Interviewer: A phenylalanine amid acidic residues marks this site on an iron-sulfur cluster-binding protein from Rhodobacterales.

The target reads: MKIAFLTADGNRIEAQAQPGASVMEIATGAGVPGIIGECSGSMACGTCHCKLTDDRYALVGPPGDDEAAMLEFSDTEPTATSRLSCQIALTPAHDGLIVHVPPWA

The starting antibody Fv reads: VH: QVQLVESGAEVKKPGSSVKVSCKASGGTFSRDAFSWVRQAPGQGPEWMGGIIVIFNVLKYAPKFQGRVTITADDFAGTVYMELSSLRSEDTAMYYCAKLYVYPGGLAMDVWGKGTTVTVSS VL: QSVLTQPPSVSAAPGQKVTISCSGSSSNIGRRPVSWYQQLPGTAPKLLIYDDNKRPSGIPDRFSGSKSGTSATLGITGLQTGDEADYYCGTSDHSLGQPGVFGGGTKLTVL

Folding the sequences together gives this model.
Amino acid sequence: MKIAFLTADGNRIEAQAQPGASVMEIATGAGVPGIIGECSGSMACGTCHCKLTDDRYALVGPPGDDEAAMLEFSDTEPTATSRLSCQIALTPAHDGLIVHVPPWA
Amino acid sequence: QVQLVESGAEVKKPGSSVKVSCKASGGTFSRDAFSWVRQAPGQGPEWMGGIIVIFNVLKYAPKFQGRVTITADDFAGTVYMELSSLRSEDTAMYYCAKLYVYPGGLAMDVWGKGTTVTVSS
Amino acid sequence: QSVLTQPPSVSAAPGQKVTISCSGSSSNIGRRPVSWYQQLPGTAPKLLIYDDNKRPSGIPDRFSGSKSGTSATLGITGLQTGDEADYYCGTSDHSLGQPGVFGGGTKLTVL
């Protein structure tokens, strides 16, 4: 399966992905700028902040309460479709997922 | 139903510090996030900082960075705020508030009754 | 100088309606959700509206919120003497590093 990352400067990075991996793991493995993961996916830092389009957000689902709190305390301004990429575990239904990485407007 | 109770009113001299406690009950304290907000007489509320208890993640308003310290004691179900180098402008009602966090935003859905800190010489 | 600007006071008779405005900027109200708080005399603030226009459980539907551009409005219909309070808008402003910013407040008098 494949997923894609859209960077702030308009670049698209396609990456091979497998079910069970997190979006952050795929991003760091592909060298995607803007997804840092300082806490290695423990949800304690917010440096894996990403956003999704409305239709992809509906597919993935909203953050849980702990993740939503971290997004609000994040250095990157959260949006209505923000997620922590370390908390998105990929399934086959996520084939073709498009992930926007900070910074954004 | 979460309830918040701050410690009692304090009178302090300029240059000293104050530590206010906020005991939370009726919820899952470790899963909650809290803010400290103050309100000077005749003015609107002013956000000072907040804590996400389970991660011990802190955020401070830049105005208070370096003077405010927020901590939590999960066993006691209590959040603390310490403000140092007190000035007369720090005279205010101090509230703790529980955050209601939703996708895309937050609000402060439960407030304590508040506690007065008076700074005078 | 509050980040969010509110009129200092408004007044109306029982049974009438009022609106309370809250003016901000593109870095706050223009792209962040707005909340409203009621502070009855001698009490702590109470959440009335969150996410621009949603009411928590127990808030009657005569309280409403709306937002246009960089401004938000609290509407109160069917005014009661018990509505006499200070009202504050709140939002976040990431350019200020603050998940909580508030207006200076509006005192509602019910005459």

What meets that ring?

Designer: Target Phe73 sits on a helix, against heavy Ile52, Lys59 and Leu99 and light Pro99. Every structure and binding effect here is computed, with no assay behind it. Numbering is sequential along each chain, and residues not marked heavy or light are the target's.

Interviewer: Do heavy V101I and light R32K weaken or strengthen association?

Designer: They weaken it greatly, by prediction. Heavy Ile101, in CDR-H3, keeps valine's contacts with Ala68 and Ala69. In CDR-L1, light Lys32 retains the Glu72 salt bridge but loses arginine's packing on Glu77 and Pro78 and its hydrogen bond to the Pro78 backbone. Arginine's broader tip may matter.

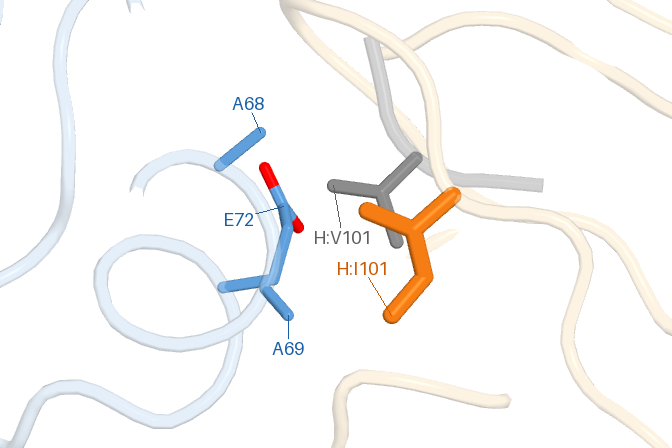
Heavy V101I near Ala68, Ala69 and Glu72, with the old side chain gray, the new orange and target residues blue. Throughout, dashed lines are the polar contacts of just the one model drawn; the description keeps to bonds found in a majority of the models.

Interviewer: How do heavy R31K and Y102F, with light R32L and H94V, alter recognition?

Designer: Predicted recognition worsens sharply, and no reliable pose emerges. Leucine and valine cannot reproduce light Arg32's salt bridge or light His94's hydrogen bonds to the Asp75 and Glu77 backbone, though no substitution is isolated.

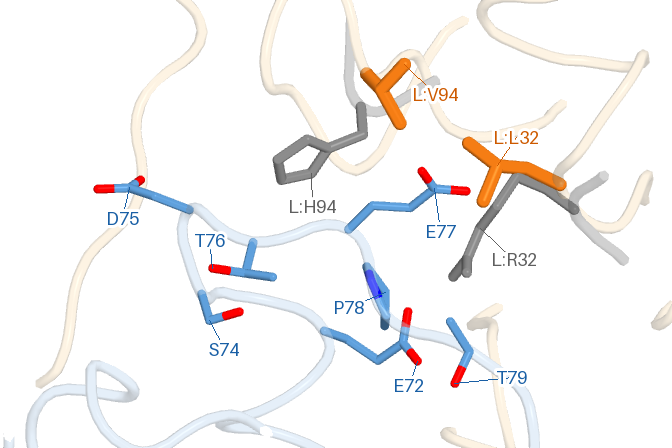
Light H94V and R32L beside the target stretch from Glu72 to Thr79.

Interviewer: Imagine only heavy V101H and P103Y. How would affinity compare?

Designer: It should be far lower, the model says, with placement uncertain. Both put larger rings where compact side chains touch Ala68, Ala69 and Pro63, so crowding is possible.

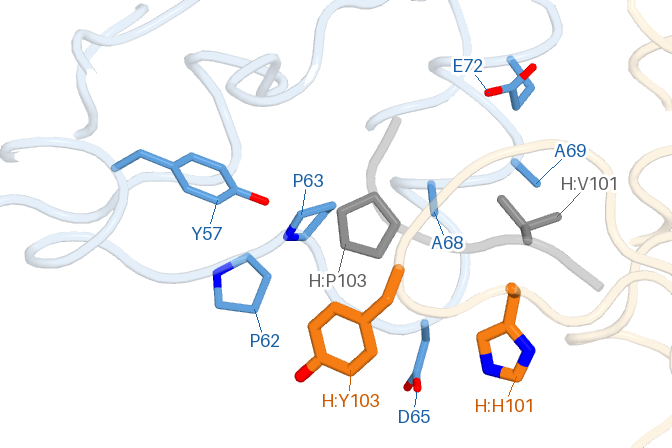
Heavy V101H and P103Y near Pro63, Ala68 and Ala69.

Interviewer: Is the mutant with heavy F55M and G105L a worse binder?

Designer: Yes, it is predicted to bind worse. In CDR-H2, heavy Met55 keeps Met43 and Ala44 but loses the ring's contacts with Asp66 and Met70. Heavy Leu105 loses glycine's backbone hydrogen bond to Glu72. Gains elsewhere apparently cannot compensate.

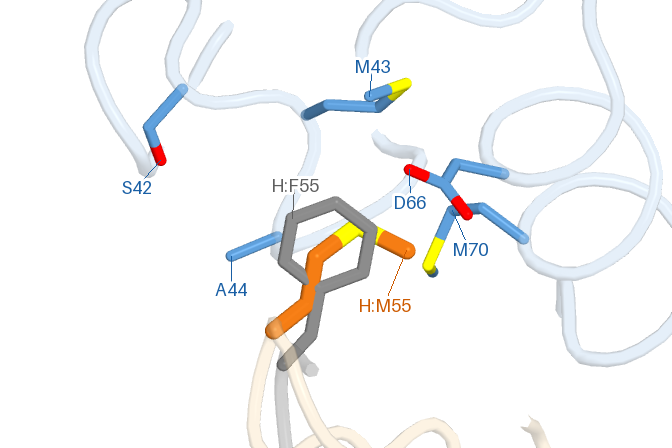
Heavy F55M near Met43, Ala44, Asp66 and Met70.

Interviewer: Do heavy G50L, V57I and L99V, plus light P99I, strengthen or weaken association?

Designer: They weaken it severely in the prediction, leaving no dependable pose. The original residues lie against Met70 or Phe73, so reshaping them together may spoil that hydrophobic fit.

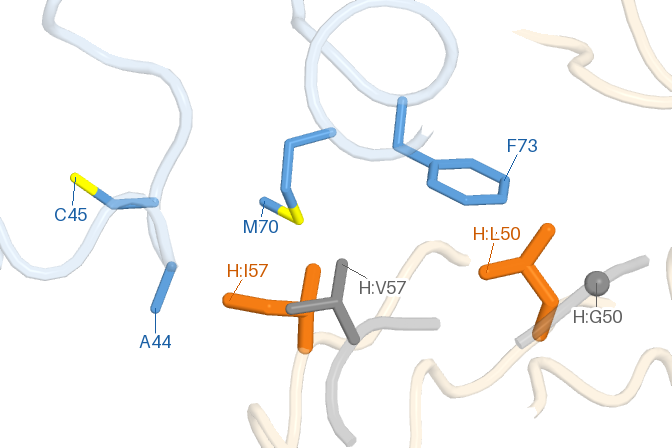
Heavy V57I and G50L near Met70 and Phe73.

Interviewer: What happens to recognition with heavy R31A and I51P?

Designer: Modelled recognition is much poorer, and the pose is unresolved. Alanine cannot form heavy Arg31's salt bridge from CDR-H1 to Asp66. Heavy Ile51 only grazes Phe73, but proline might distort the backbone there.

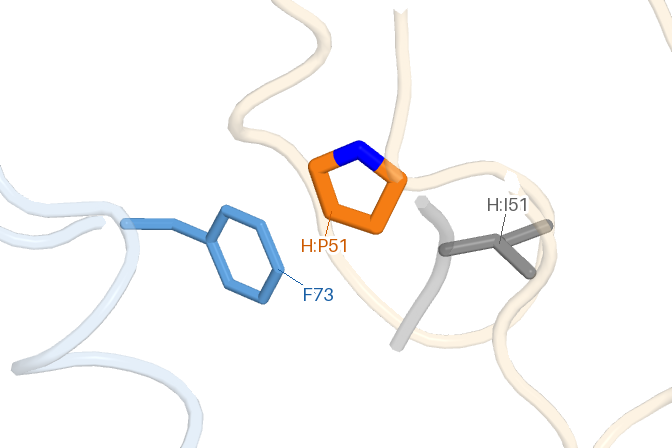
Heavy I51P near Phe73.

Interviewer: Suppose the substitutions are heavy F55G and light R32L. What of affinity?

Designer: Expected affinity is far lower, without a trustworthy pose. The pair removes a ring covering Met43 through Met70's hydrophobic patch and a charge meeting Glu72, and either loss could matter.

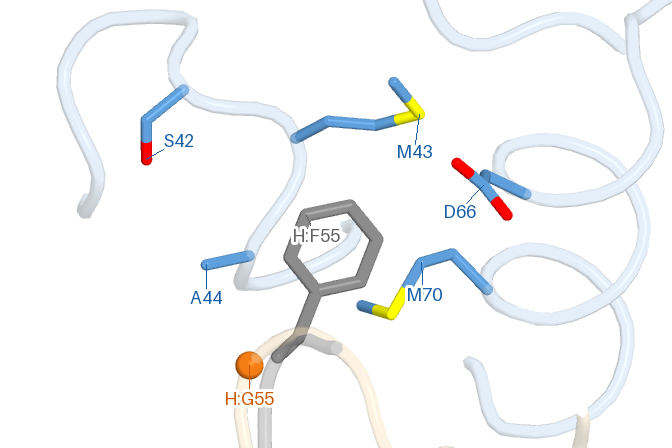
Heavy F55G near Met43, Ala44 and Met70, with the mutant laid onto the earlier design's pose.

Interviewer: Is binding worse after heavy I52W, F55T, L99F and G104A?

Designer: Yes, much worse by prediction, and the model cannot settle on a placement. Larger rings may crowd Phe73, while threonine offers Met43 and Met70 less surface than phenylalanine.

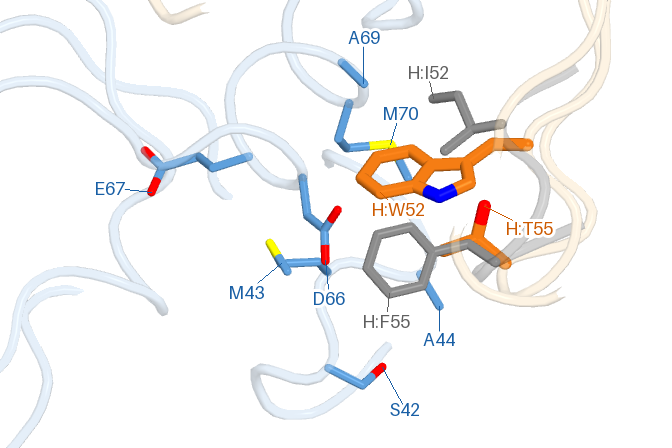
Heavy I52W and F55T near Met43, Ala69 and Met70.

Interviewer: Do heavy F55G, L99G, V101I and G104S weaken or strengthen association?

Designer: Computed association weakens drastically, with no credible pose. The glycines remove side chains that cover Met70 and Phe73, a plausible cause.

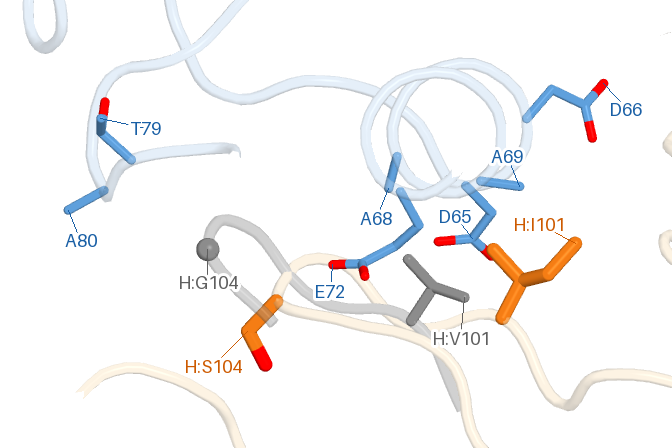
Heavy V101I and G104S near Ala68, Ala69, Glu72 and Thr79.

Interviewer: How do heavy D32F, L58A and V101I, with light H94Y, change recognition?

Designer: Predicted recognition improves, making this the current lead. In CDR-L3, light Tyr94 trades histidine's Asp75 and Glu77 backbone bonds for one to the Glu72 backbone, and rests on Glu77 and Pro78. Salt bridges appear from heavy Lys59 to Asp75 and light Arg32 to Glu77, although heavy Pro103 leaves Pro63. Heavy Ile101 keeps both alanines, and heavy Phe32 and Ala58 make no consistent contact. The credit cannot be divided.

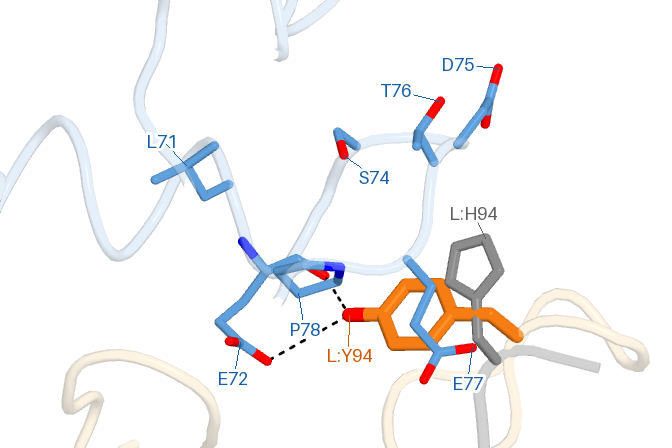
Light H94Y near Glu72, Asp75, Glu77 and Pro78.

Interviewer: Picture the current lead with heavy G105K and light Y94V. How does affinity compare?

Designer: It is predicted to be far lower. Both hydrogen bonds these positions make to Glu72 disappear, light Val94 reaches only Glu77, and light Arg32 loses Glu77. Adding positive charge near an acid seems insufficient.

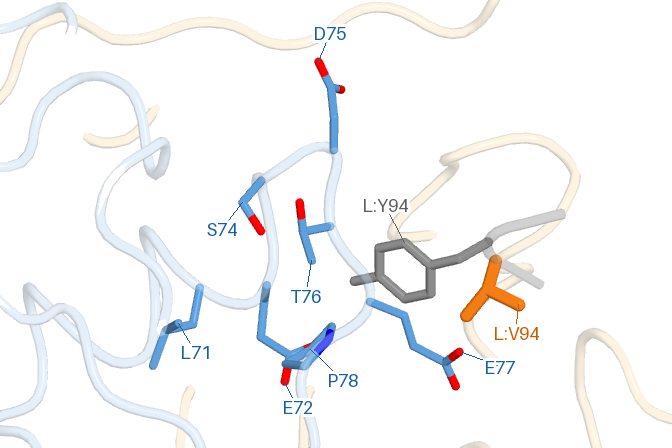
Light Y94V near Glu72, Glu77 and Pro78.

Interviewer: Do heavy I52T, I54P, I101Y and L106I make a worse binder?

Designer: Yes, the model has it binding worse. Heavy Thr52 and Ile106 keep their partners, and heavy Pro54 settles against Asp66. But heavy Tyr101 exchanges Ala69 for Asp65, and heavy Gly105 loses its Glu72 bond, perhaps because the loop shifts.

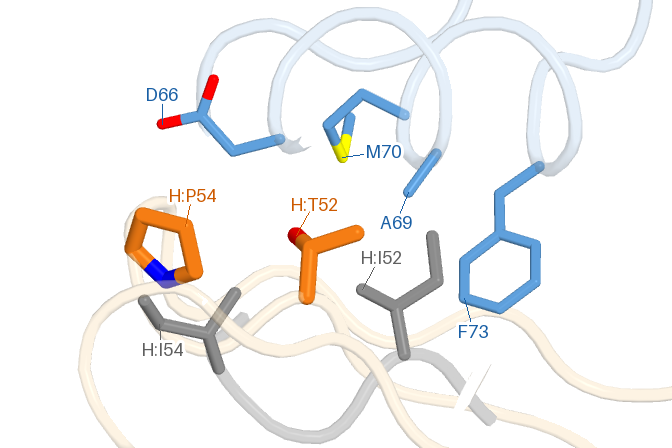
Heavy I52T and I54P near Asp66, Ala69, Met70 and Phe73.

Interviewer: Do heavy G104Y and light P99L weaken or strengthen association?

Designer: They strengthen it in the prediction, and this mutant becomes the current lead. Heavy Gly104 only brushes Glu72 and Thr79, whereas tyrosine lies against Tyr57, Pro63, Thr79, Ala80 and Ser82, hydrogen bonding to Tyr57 and the Ser82 backbone. Light Leu99 packs against Phe73, where proline by now just skims Glu72, and heavy Pro103 regains Pro63. Filling unused space probably helps, though neither substitution appears alone.

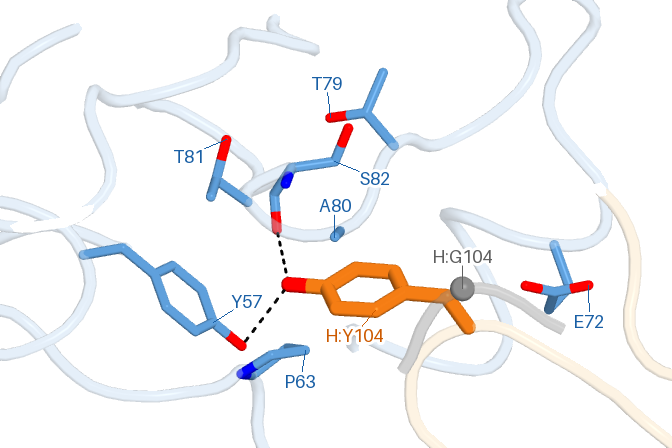
Heavy G104Y among Tyr57, Pro63, Thr79, Ala80 and Ser82.

Interviewer: What do heavy G105D and light Y94R do to recognition?

Designer: Modelled recognition worsens greatly. Light Arg94 gains a Glu72 salt bridge and a Ser74 backbone bond, but heavy Asp105 loses glycine's bond to Glu72 and may repel that acid. Other CDR-H3 contacts with Ala68, Pro63 and Tyr57 also suffer.

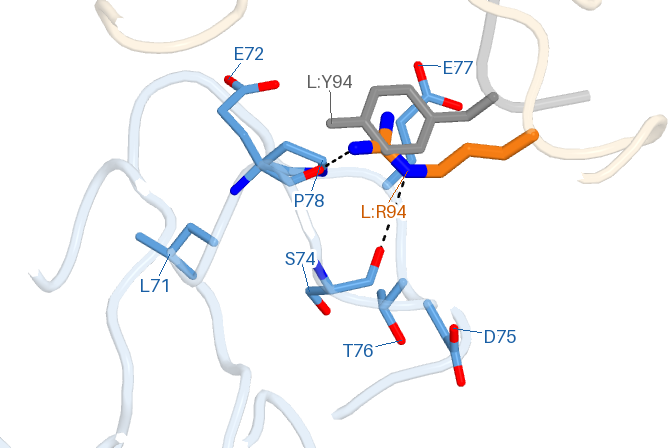
Light Y94R near Glu72, Ser74, Glu77 and Pro78.

Interviewer: Take the current lead with just heavy I52L and light L99F. How would affinity compare?

Designer: Expected affinity is lower. Both positions keep their partners, including Phe73, so their own contacts don't explain it. CDR-H3 may be displaced: heavy Ile101 trades Ala68 for Glu72 and Phe73, heavy Pro103 loses Pro63, and heavy Tyr104 loses its Tyr57 bond.

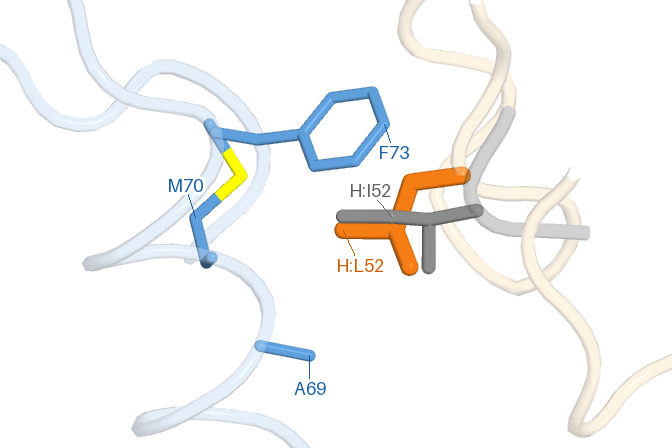
Heavy I52L near Ala69, Met70 and Phe73.

Interviewer: Is it a worse binder with heavy G50R and F55N?

Designer: Yes, far worse by prediction. Heavy Arg50 gains an Asp75 salt bridge, but heavy Asn55 touches only Cys45. Heavy Ile52 and Val57 lose Met70, and heavy Lys59 loses Phe73. One charge pair seemingly cannot replace that packing.

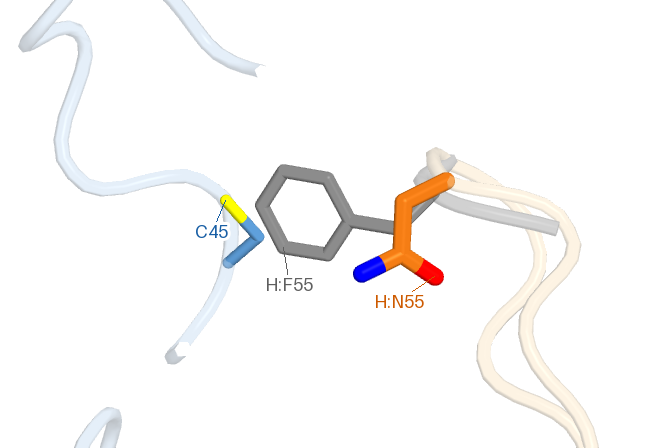
Heavy F55N near Cys45, with the old binder laid onto the new pose.

Interviewer: Which design is best overall?

Designer: The one carrying heavy D32F, L58A, V101I and G104Y with light H94Y and P99L. It is predicted to bind far better than the start, with moderate confidence in its interface.

It reads: VH: QVQLVESGAEVKKPGSSVKVSCKASGGTFSRFAFSWVRQAPGQGPEWMGGIIVIFNVAKYAPKFQGRVTITADDFAGTVYMELSSLRSEDTAMYYCAKLYIYPYGLAMDVWGKGTTVTVSS VL: QSVLTQPPSVSAAPGQKVTISCSGSSSNIGRRPVSWYQQLPGTAPKLLIYDDNKRPSGIPDRFSGSKSGTSATLGITGLQTGDEADYYCGTSDYSLGQLGVFGGGTKLTVL

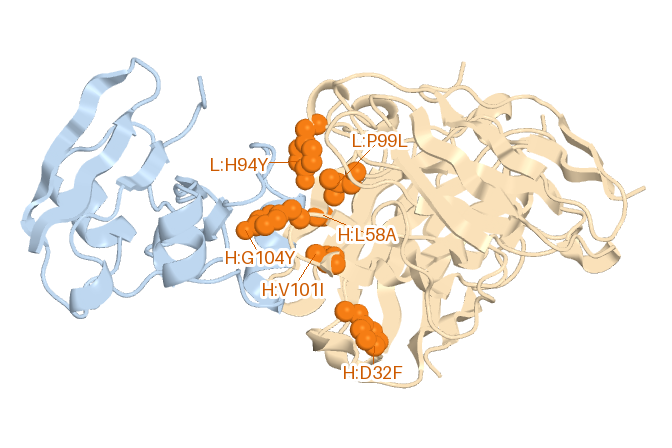
The final complex, target pale blue and binder pale orange, with side chains that differ from the start as orange spheres.

Interviewer: What does this target want?

Designer: The predictions favor hydrophobic cover around Met70 and Phe73, from heavy Ile52, Phe55, Val57 and Leu99 and light Leu99, with heavy Ile101 on the helix alanines. They favor tyrosines that both pack and hydrogen bond, at heavy 104 toward Tyr57 and Ser82 and at light 94 toward Glu72. The acids suit heavy Arg31 and Lys59 and light Arg31 and Arg32.

They disfavor replacing heavy Phe55, heavy Gly105 or light Arg32, adding rings around Phe73 or at heavy 101, and trading existing contacts for a new salt bridge. Every mutant combines substitutions, so each individual preference remains an inference.